# An antibody Fv against a staphylococcal pyruvate dehydrogenase subunit

A single tryptophan stands among the valines, isoleucines and acidic residues of a patch of short strands and loops. The patch belongs to the target, the dihydrolipoyllysine-residue acetyltransferase component of the Staphylococcus pyruvate dehydrogenase complex, and the sequence used here may represent just one domain.

Target sequence: MEITMPKLGESVHEGTIEQWLVSVGDHIDEYEPLCEVITDKVTAEVPSTISGTITEILVEAGQTVAIDTIICKIETADEKTNETTEEIQAKVDEHTQKSTKKASATVEQTSNC

Starting antibody Fv: VH: QVQLVESGGGVVQPGRSLRLSCAASGFTFSDYNMHWVRQAPGKGLEWVAVIFKDGTMAYSVDSVKGRFTISRDNSKNTLFLQMNSLRAEDTAVYYCAKQFKPKGSPPYLDVWGQGTTVTVSS VL: QSVLTQPPSVSAAPGQKVTISCSGSSSNLRYLAVSWYQQLPGTAPKLLIYDNNKRPSGIPDRFSGSKSGTSTTLGITGLQTGDEADYYCGTFLPTRNSYVFGGGTKLTVL

Predicted complex (target, then binder):
């Protein structure tokens, strides 16, 4: 799942990543901070909207990007396994891959279950 | 208490291979990313590679890509560096290092081994 | 991508204070946390300072770190002959998942 630079104020059109609080491979829970962002008006933490594992960080610390720019990617348990516990029996034919689009080393190392 | 012990260094000719090992103890090895850092004689530290705690992803400095492979065996608490196509410029002391990353902080290398020496000469 | 720059050497007398600088190209170091590593002669590096200014347990408070703009400094007060070592700054690059070191500074205690 792609996480974007949020709008931090009514007239704010861009933000600068001041510091990353996570790195690739970290687990993050919903509402935990991903990074600190500064604009010409505010300094704020950007919370995660989902729980999962950070798979990419796309914006350098100190880089300024427009609102809605993708800043990092998070892989959820559902994307990784592409299944739920209650529906495993009904969805065996759909478990040919681990994530929605990501066929990384993680997908090939994690066998379909 | 936390300890890292490297082994597998030696003298080899250019183009040959070596495999370095790093035995870890005193911590839960599978909870931490692990790094290799090298230091050529009389030179500074050069970061070489990292492998993620679950072994699924690895990154390395450009000068060793395609030649060096970092790996780990979490059941044996051991980090490895497979070094192929060795060159004279790979001559260095090789340290393994443990990454520490408190929540909300950037990572740093908190524990280092004493190093193993690799000499590449004809 | 950025090169961390340190002076190649510094010196001071026992009991005095010295500072060692670490700077990156442009503004990137301004937004990256810096760690400092001490390497005593013939030994492995040891973490000295992390997250710009924090000391691990066992590091005396005469070692300090500070950050101002694009530059980070290691300060050492009450210099001892046992402080004679090479000192490296280092930082993590989140987008490259890599670590980088400065070129090192040799401290001589005269």
């Amino acid at each position: 799942m792609e996480i974007t630079m949020p709008k931090l104020g009514e007239s704010v059109h861009e933000g600068t990543i001041e510091q990353w609080l996570v790195s690739v491979g970290d687990h993050i829970d919903e509402y935990e901070p991903l990074c600190e962002v500064i604009t010409d008006k505010v300094t704020a933490e950007v919370p995660s909207t989902i729980s999962g594992t950070i798979t990419e960080i796309l914006v350098e610390a100190g880089q300024t990007v427009a609102i809605d720019t993708i800043i990092c990617k998070i892989e959820t348990a559902d994307e990784k396994t592409n299944e739920t516990t209650e529906e495993i029996q009904a969805k065996v034919d759909e478990h040919t891959q681990k994530s929605t689009k990501k066929a990384s080393a993680t997908v090939e190392q994690t066998s379909n279950c | 208490q936390v300890q890292l012990v490297e082994s597998g260094g030696g003298v080899v000719q250019p183009g040959r291979s070596l495999r370095l090992s790093c035995a870890a103890s005193g911590f839960t090895f599978s909870d931490y990313n692990m790094h290799w850092v090298r230091q050529a004689p009389g030179k500074g530290l050069e970061w070489v590679a990292v492998i993620f705690k679950d072994g699924t992803m690895a990154y390395s400095v450009d000068s060793v890509k395609g030649r060096f492979t970092i790996s780990r065996d979490n059941s044996k608490n051991t980090l490895f560096l497979q070094m192929n196509s060795l060159r004279a410029e790979d001559t260095a002391v090789y340290y393994c290092a443990k990454q520490f990353k408190p929540k909300g902080s950037p990572p740093y290398l908190d524990v280092w081994g004493q190093g193993t020496t690799v000499t590449v000469s004809s | 991508q950025s090169v961390l720059t340190q002076p190649p050497s510094v010196s001071a007398a026992p009991g005095q204070k010295v500072t060692i600088s670490c700077s990156g190209s442009s503004s990137n170091l301004r937004y990256l946390a810096v760690s400092w590593y001490q390497q005593l002669p013939g030994t492995a590096p040891k973490l000295l300072i992390y997250d710009n200014n924090k000391r691990p347990s066992g590091i005396p408070d005469r070692f300090s770190g500070s950050k101002s703009g694009t530059s980070t400094t290691l300060g050492i007060t009450g210099l001892q002959t046992g402080d004679e070592a090479d000192y490296y700054c280092g930082t993590f690059l989140p987008t490259r998942n890599s670590y980088v070191f400065g070129g090192g500074t040799k401290l001589t205690v005269l």

Every complex described here is a computed model, and every effect on binding is inferred from that model's interface, not measured. Residues are numbered sequentially along each chain, without an antibody numbering scheme. Each mutant is compared with the parent sequence, meaning the best design up to that point.

## The heavy-chain loops around target Val24

The first mutant carries heavy-chain F52L in CDR-H2, where the phenylalanine ring lies against target Val24 and Gly25. It ranks better and becomes the parent sequence. The Fv moves, and the leucine only grazes those two residues. The contacts do not explain the gain, though a smaller hydrophobic group may let the neighboring loops settle more comfortably.

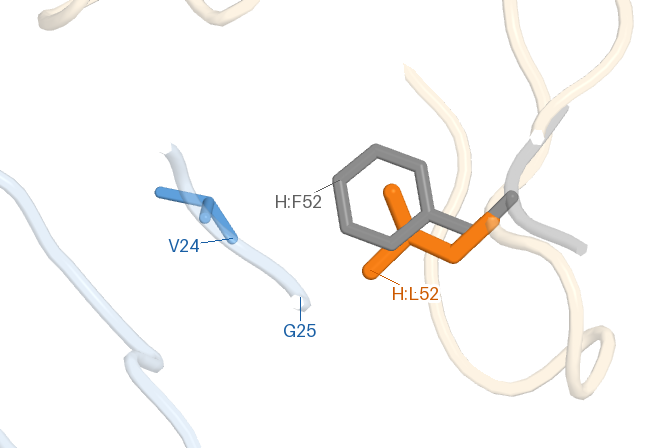
Heavy-chain F52L is shown with the old side chain in gray, the new one in orange, and target Val24 and Gly25 in blue. Each close-up shows one of several predicted models, with close polar atoms joined by dashes; the text goes by what most predictions agree on, which may be fewer bonds.

Heavy-chain K101S replaces a CDR-H3 lysine that hydrogen-bonds to the backbone of target Leu21, lies along Val22 and Ser23, and forms a salt bridge with Asp26. The predicted loss is large. The Fv can no longer be placed reliably, probably because serine has neither the reach nor the charge to maintain these interactions.

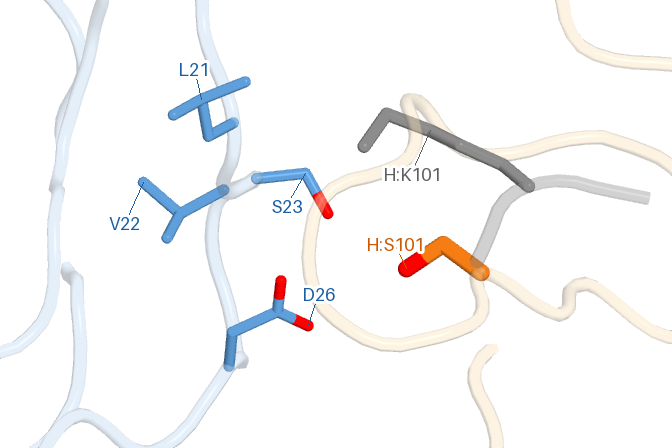
Heavy-chain K101S is shown with target Leu21, Val22, Ser23 and Asp26.

In CDR-H2, heavy-chain K53N changes a lysine that just brushes target Gly25. This mutant ranks worse. The binder shifts, and the asparagine makes no lasting contact. So light a contact explains little, although losing a positive charge may matter against an acidic target.

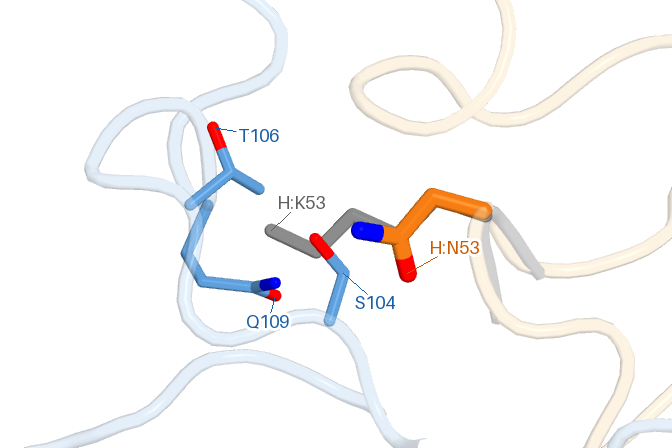
Heavy-chain K53N is shown near target Ser104, Thr106 and Gln109, with the parent binder overlaid on the new pose.

Heavy-chain N33D+K101D alters both a CDR-H1 asparagine at the edge of target Val24 and the lysine that links target Leu21 and Asp26. The pair ranks far worse, and no dependable complex emerges. An aspartate at position 101 would plausibly repel target Asp26, and losing that lysine has already proved costly, but the share due to N33D is unknown.

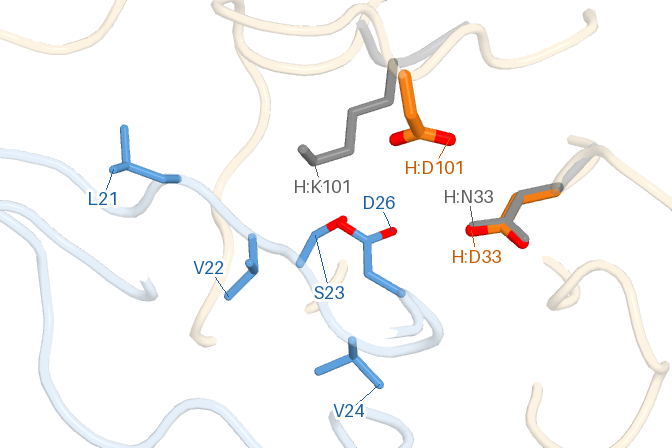
Heavy-chain N33D+K101D is overlaid on the parent pose beside target Leu21 through Val24 and Asp26.

The next mutant, heavy-chain N33Y+S105T, enlarges the same asparagine and a CDR-H3 serine that skims target Leu21. The result is a large predicted loss, again without a trustworthy placement. Tyrosine may crowd target Val24, or the branched threonine may disturb CDR-H3; the two effects cannot be separated.

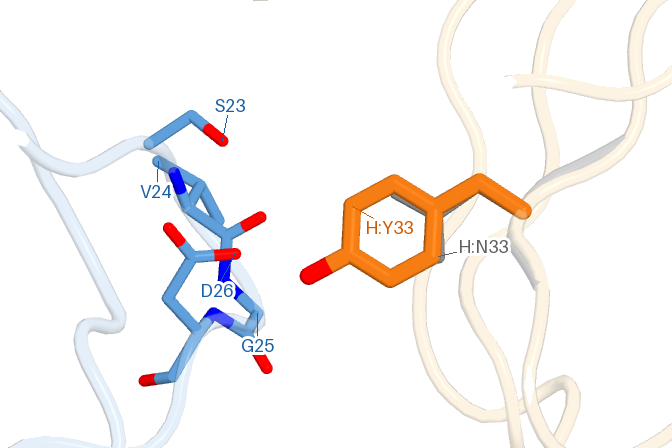
Heavy-chain N33Y is overlaid on the parent pose beside target Ser23 through Asp26.

Heavy-chain D31E+Y59F changes a CDR-H1 aspartate with no regular partner and a CDR-H2 tyrosine in marginal contact with target Val24. It brings a predicted gain, and both substitutions are carried forward. In the adjusted complex, heavy-chain Glu31 remains unengaged while Phe59 rests against the valine. Removing the hydroxyl may ease the ring's approach to this nonpolar side chain, though neither substitution is tested alone.

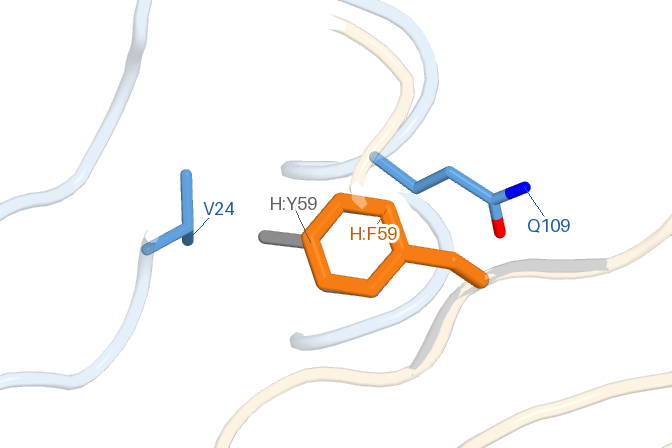
Heavy-chain Y59F is shown with target Val24 and Gln109, with the parent binder overlaid on the new pose.

## Both sides of Val24 and the acidic rim

CDR-L3 also reaches target Val24, through the asparagine replaced in light-chain N97P. The mutant ranks worse. The Fv moves and proline fails to keep the contact, perhaps because its ring constrains the backbone and cannot extend as asparagine does.

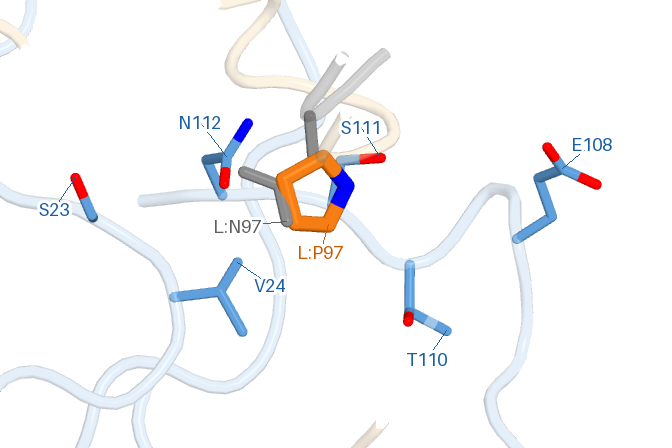
Light-chain N97P is shown with target Ser23, Val24, Glu108 and Thr110 through Asn112.

Heavy-chain M57P removes a CDR-H2 methionine that leans on the same valine. A predicted loss follows. The binder is displaced, and position 57 falls out of contact. Methionine's long, flexible side chain probably molds around the valine in a way that proline cannot.

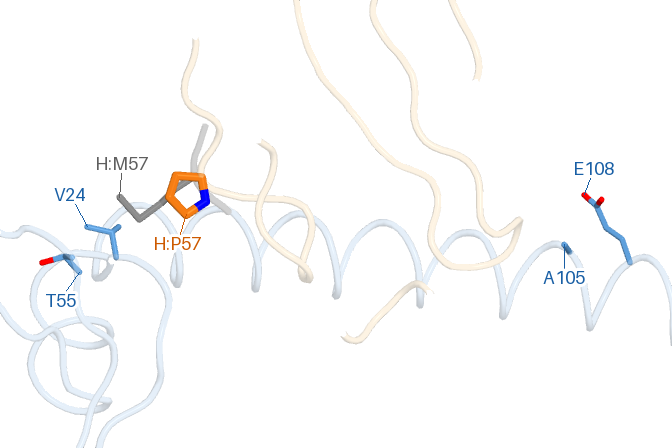
Heavy-chain M57P is shown with target Val24, Thr55, Ala105 and Glu108.

Light-chain Y31L+L32K lies in CDR-L1, where the tyrosine covers target Glu18, Ala61 and Gly62 and the leucine lightly meets Ala61. This mutant ranks far worse. The Fv adopts a different orientation, in which light-chain Leu31 is disengaged and Lys32 lies against target Glu18 and Gln19, forming a salt bridge with the glutamate. The new ion pair apparently cannot make up for the arrangement it replaces.

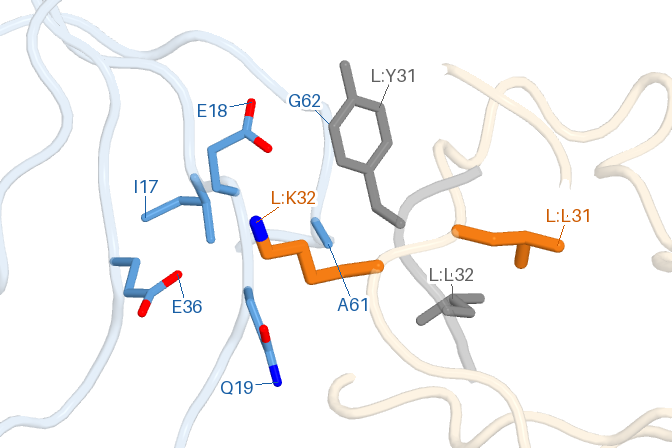
Light-chain Y31L+L32K is shown with target residues including Glu18, Gln19, Ala61 and Gly62.

Heavy-chain A58V+K103L changes a CDR-H2 alanine without a persistent contact and a CDR-H3 lysine paired with target Glu32. There is a large predicted loss. Neither new side chain engages the target, and as the Fv shifts, the salt bridge from heavy-chain Lys101 to target Asp26 also breaks. Weaker charge complementarity is a likely cause, but the bulkier valine may also distort CDR-H2.

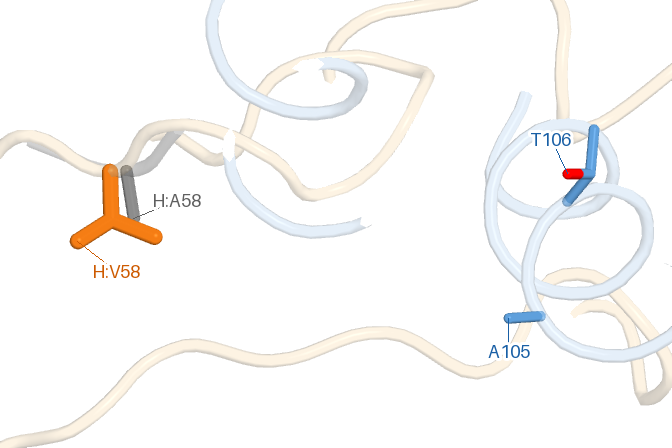
Heavy-chain A58V is shown with target Ala105 and Thr106.

Light-chain L32K now appears alone, replacing the leucine at the fringe of target Ala61. It ranks worse. The repositioned lysine forms a salt bridge with target Glu60, and light-chain Thr95 gains a backbone hydrogen bond to that residue. These additions do not explain a loss, though the cost of desolvating the charges may offset them. The steeper fall of Y31L+L32K suggests that removing the tyrosine does further harm.

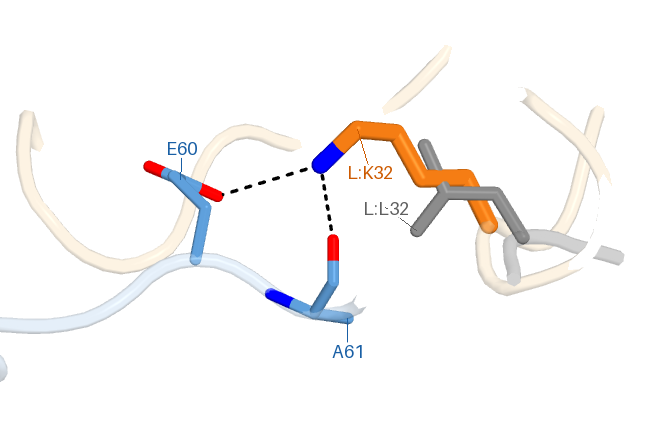
Light-chain L32K is shown with target Glu60 and Ala61.

## Along the CDR-H2 hairpin

Heavy-chain M57P+A58P puts consecutive prolines in place of the methionine on target Val24 and its noncontacting neighbor. The mutant ranks far worse, a larger drop than for M57P alone. Neither proline holds the target in the shifted complex. The second probably adds backbone strain, so even a position without contacts can matter.

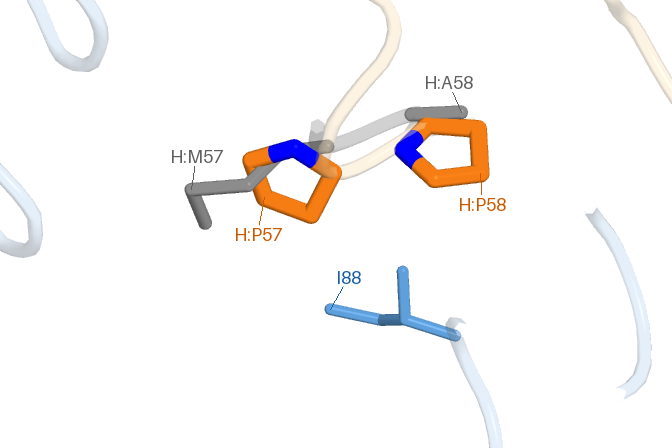
Heavy-chain M57P+A58P is shown near target Ile88, with the parent binder overlaid on the new pose.

Heavy-chain G55Y+F59R replaces a glycine with no stable target partner and the phenylalanine resting on target Val24. Here the predicted loss is large. The binder moves, with the tyrosine meeting target Glu94 and the arginine target Val107, both outside the main site. Losing nonpolar cover on Val24 and losing glycine's freedom in a turn are both plausible causes.

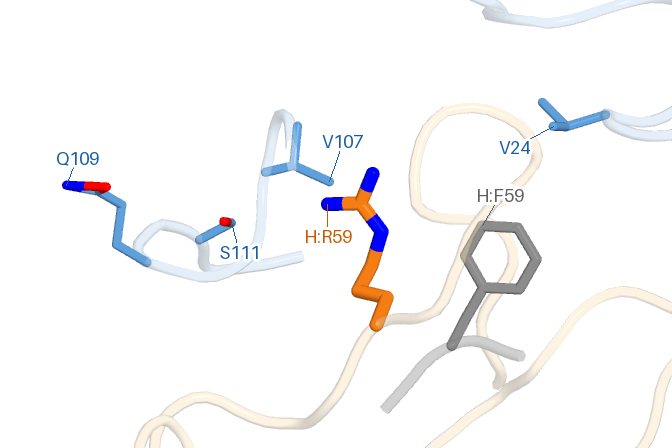
Heavy-chain F59R is shown with target Val24, Val107, Gln109 and Ser111.

## CDR-L3 at target Trp20

Light-chain P94F changes a proline that sits against target Trp20 and Ile57. The mutant ranks better and becomes the parent sequence. Phenylalanine keeps both contacts, extends to target Val22 and Ser23, and makes a backbone hydrogen bond to Glu60. As the Fv resettles, light-chain Tyr31 reaches target Thr16 and light-chain Thr95 adds a backbone hydrogen bond to Glu60, while heavy-chain Lys103 loses its salt bridge with target Glu32. The larger ring probably fills this hydrophobic surface more completely, and a freer backbone may help too.

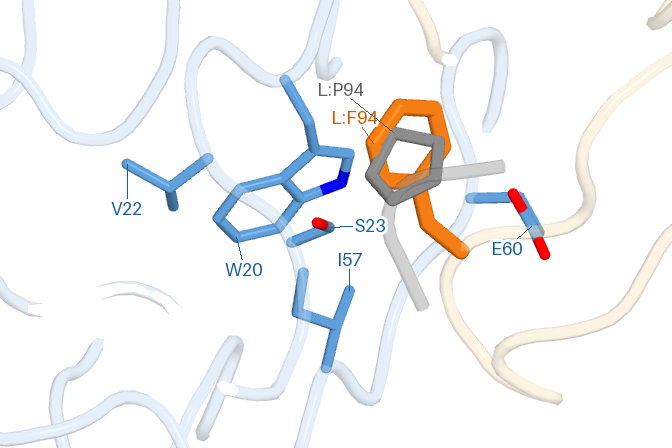
Light-chain P94F is shown with target Trp20, Val22, Ser23, Ile57 and Glu60.

Light-chain F94K puts a charged side chain where that ring spans target Trp20, Val22, Ser23 and Ile57. It ranks far worse. Lysine retains the Trp20, Ile57 and Glu60 interactions and hydrogen-bonds to Ser23 and the Val22 backbone. Elsewhere, however, the shift costs heavy-chain Lys101 its bond to target Leu21, and light-chain Tyr31 and Phe92 their respective contacts with target Thr16 and Ser23. Satisfying a charge here seems to pull the wider interface out of register.

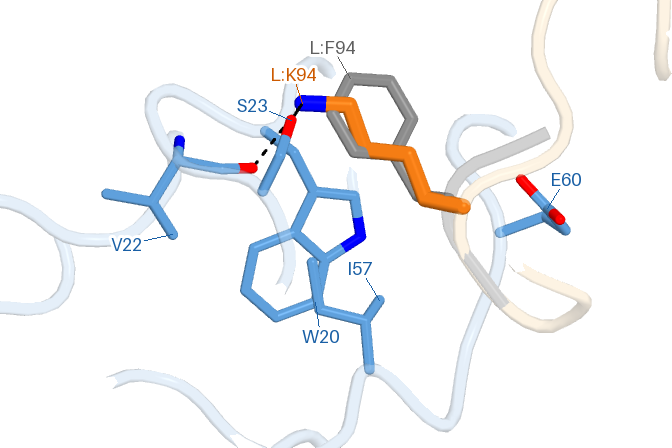
Light-chain F94K is shown with target Trp20, Val22, Ser23, Ile57 and Glu60.

## Heavy-chain position 52 beside target Val24

Heavy-chain L52Y replaces the leucine, which in the current parent sequence sits snugly against target Val24. The outcome is a predicted loss. Tyrosine contacts Val24 and Gly25 and hydrogen-bonds to the Val24 backbone, but the Fv moves, breaking the bond from heavy-chain Lys101 to target Leu21 and parting light-chain Phe92 from target Ser23. As with the starting phenylalanine, an aromatic ring may be too bulky for the best overall fit.

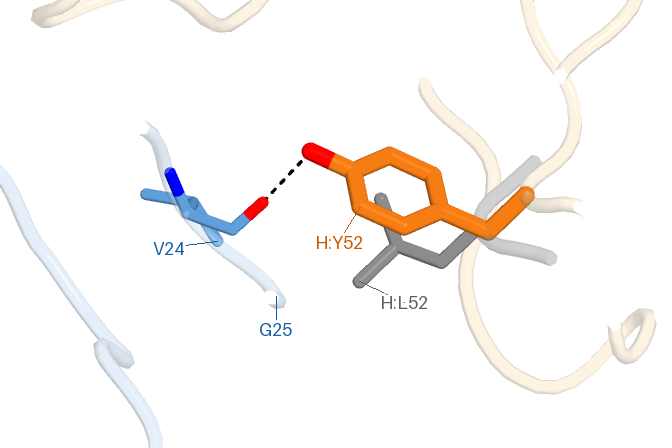
Heavy-chain L52Y is shown with target Val24 and Gly25.

Heavy-chain L52P exchanges the same leucine on target Val24 for proline. It ranks worse. The binder shifts and the contact disappears, suggesting that proline is too short or too restrictive for this position.

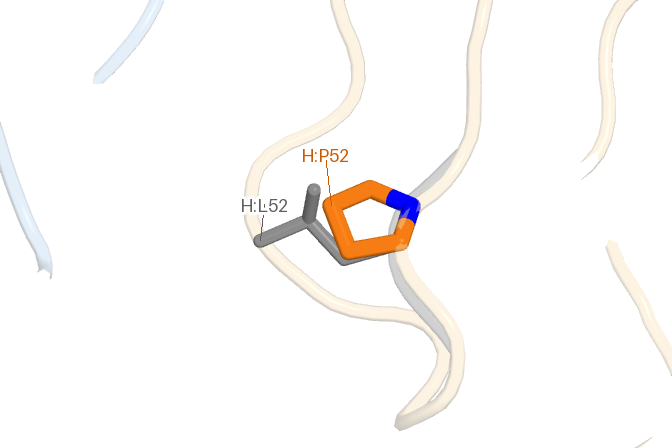
Heavy-chain L52P is shown with the parent binder overlaid on the new pose and no target residue near enough to draw.

## The interface as a whole

The best-ranked design carries heavy-chain D31E+F52L+Y59F and light-chain P94F. It ranks far better than the start, and its interface is predicted with confidence.

Final sequence: VH: QVQLVESGGGVVQPGRSLRLSCAASGFTFSEYNMHWVRQAPGKGLEWVAVILKDGTMAFSVDSVKGRFTISRDNSKNTLFLQMNSLRAEDTAVYYCAKQFKPKGSPPYLDVWGQGTTVTVSS VL: QSVLTQPPSVSAAPGQKVTISCSGSSSNLRYLAVSWYQQLPGTAPKLLIYDNNKRPSGIPDRFSGSKSGTSTTLGITGLQTGDEADYYCGTFLFTRNSYVFGGGTKLTVL

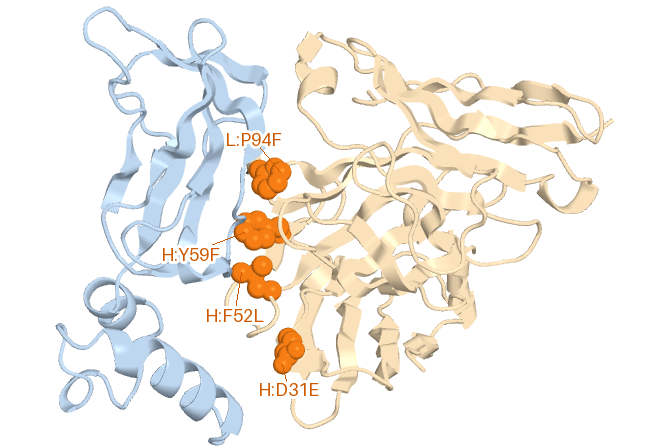
The final complex is shown with the target in pale blue, the binder in pale orange, and the side chains that differ from the start as orange spheres.

The predictions favor nonpolar cover on two neighboring parts of the target. The Trp20 and Ile57 surface prefers phenylalanine at light-chain position 94 to proline or lysine. Val24 is best served by a medium-sized aliphatic residue at heavy-chain position 52, together with heavy-chain Met57 and light-chain Asn97. Heavy-chain Phe59 is compatible with this arrangement, but its benefit is not isolated and it is not among the final design's main contacts.

Around these patches, the models favor a long, positive side chain at heavy-chain position 101, where lysine bonds to the target Leu21 backbone. They also retain light-chain Tyr31 across target Thr16, Glu18, Ala61 and Gly62, light-chain Phe92 on target Ser23, and light-chain Thr95 hydrogen-bonded to target Glu60.

The predictions disfavor prolines in CDR-H2 or at light-chain position 97, lysine at light-chain position 32 or 94, aromatic bulk at heavy-chain position 52, and the tested replacements of heavy-chain Lys53 and Lys101. An added salt bridge or hydrogen bond does not by itself bring a predicted gain, and should be weighed against how it moves the rest of the interface.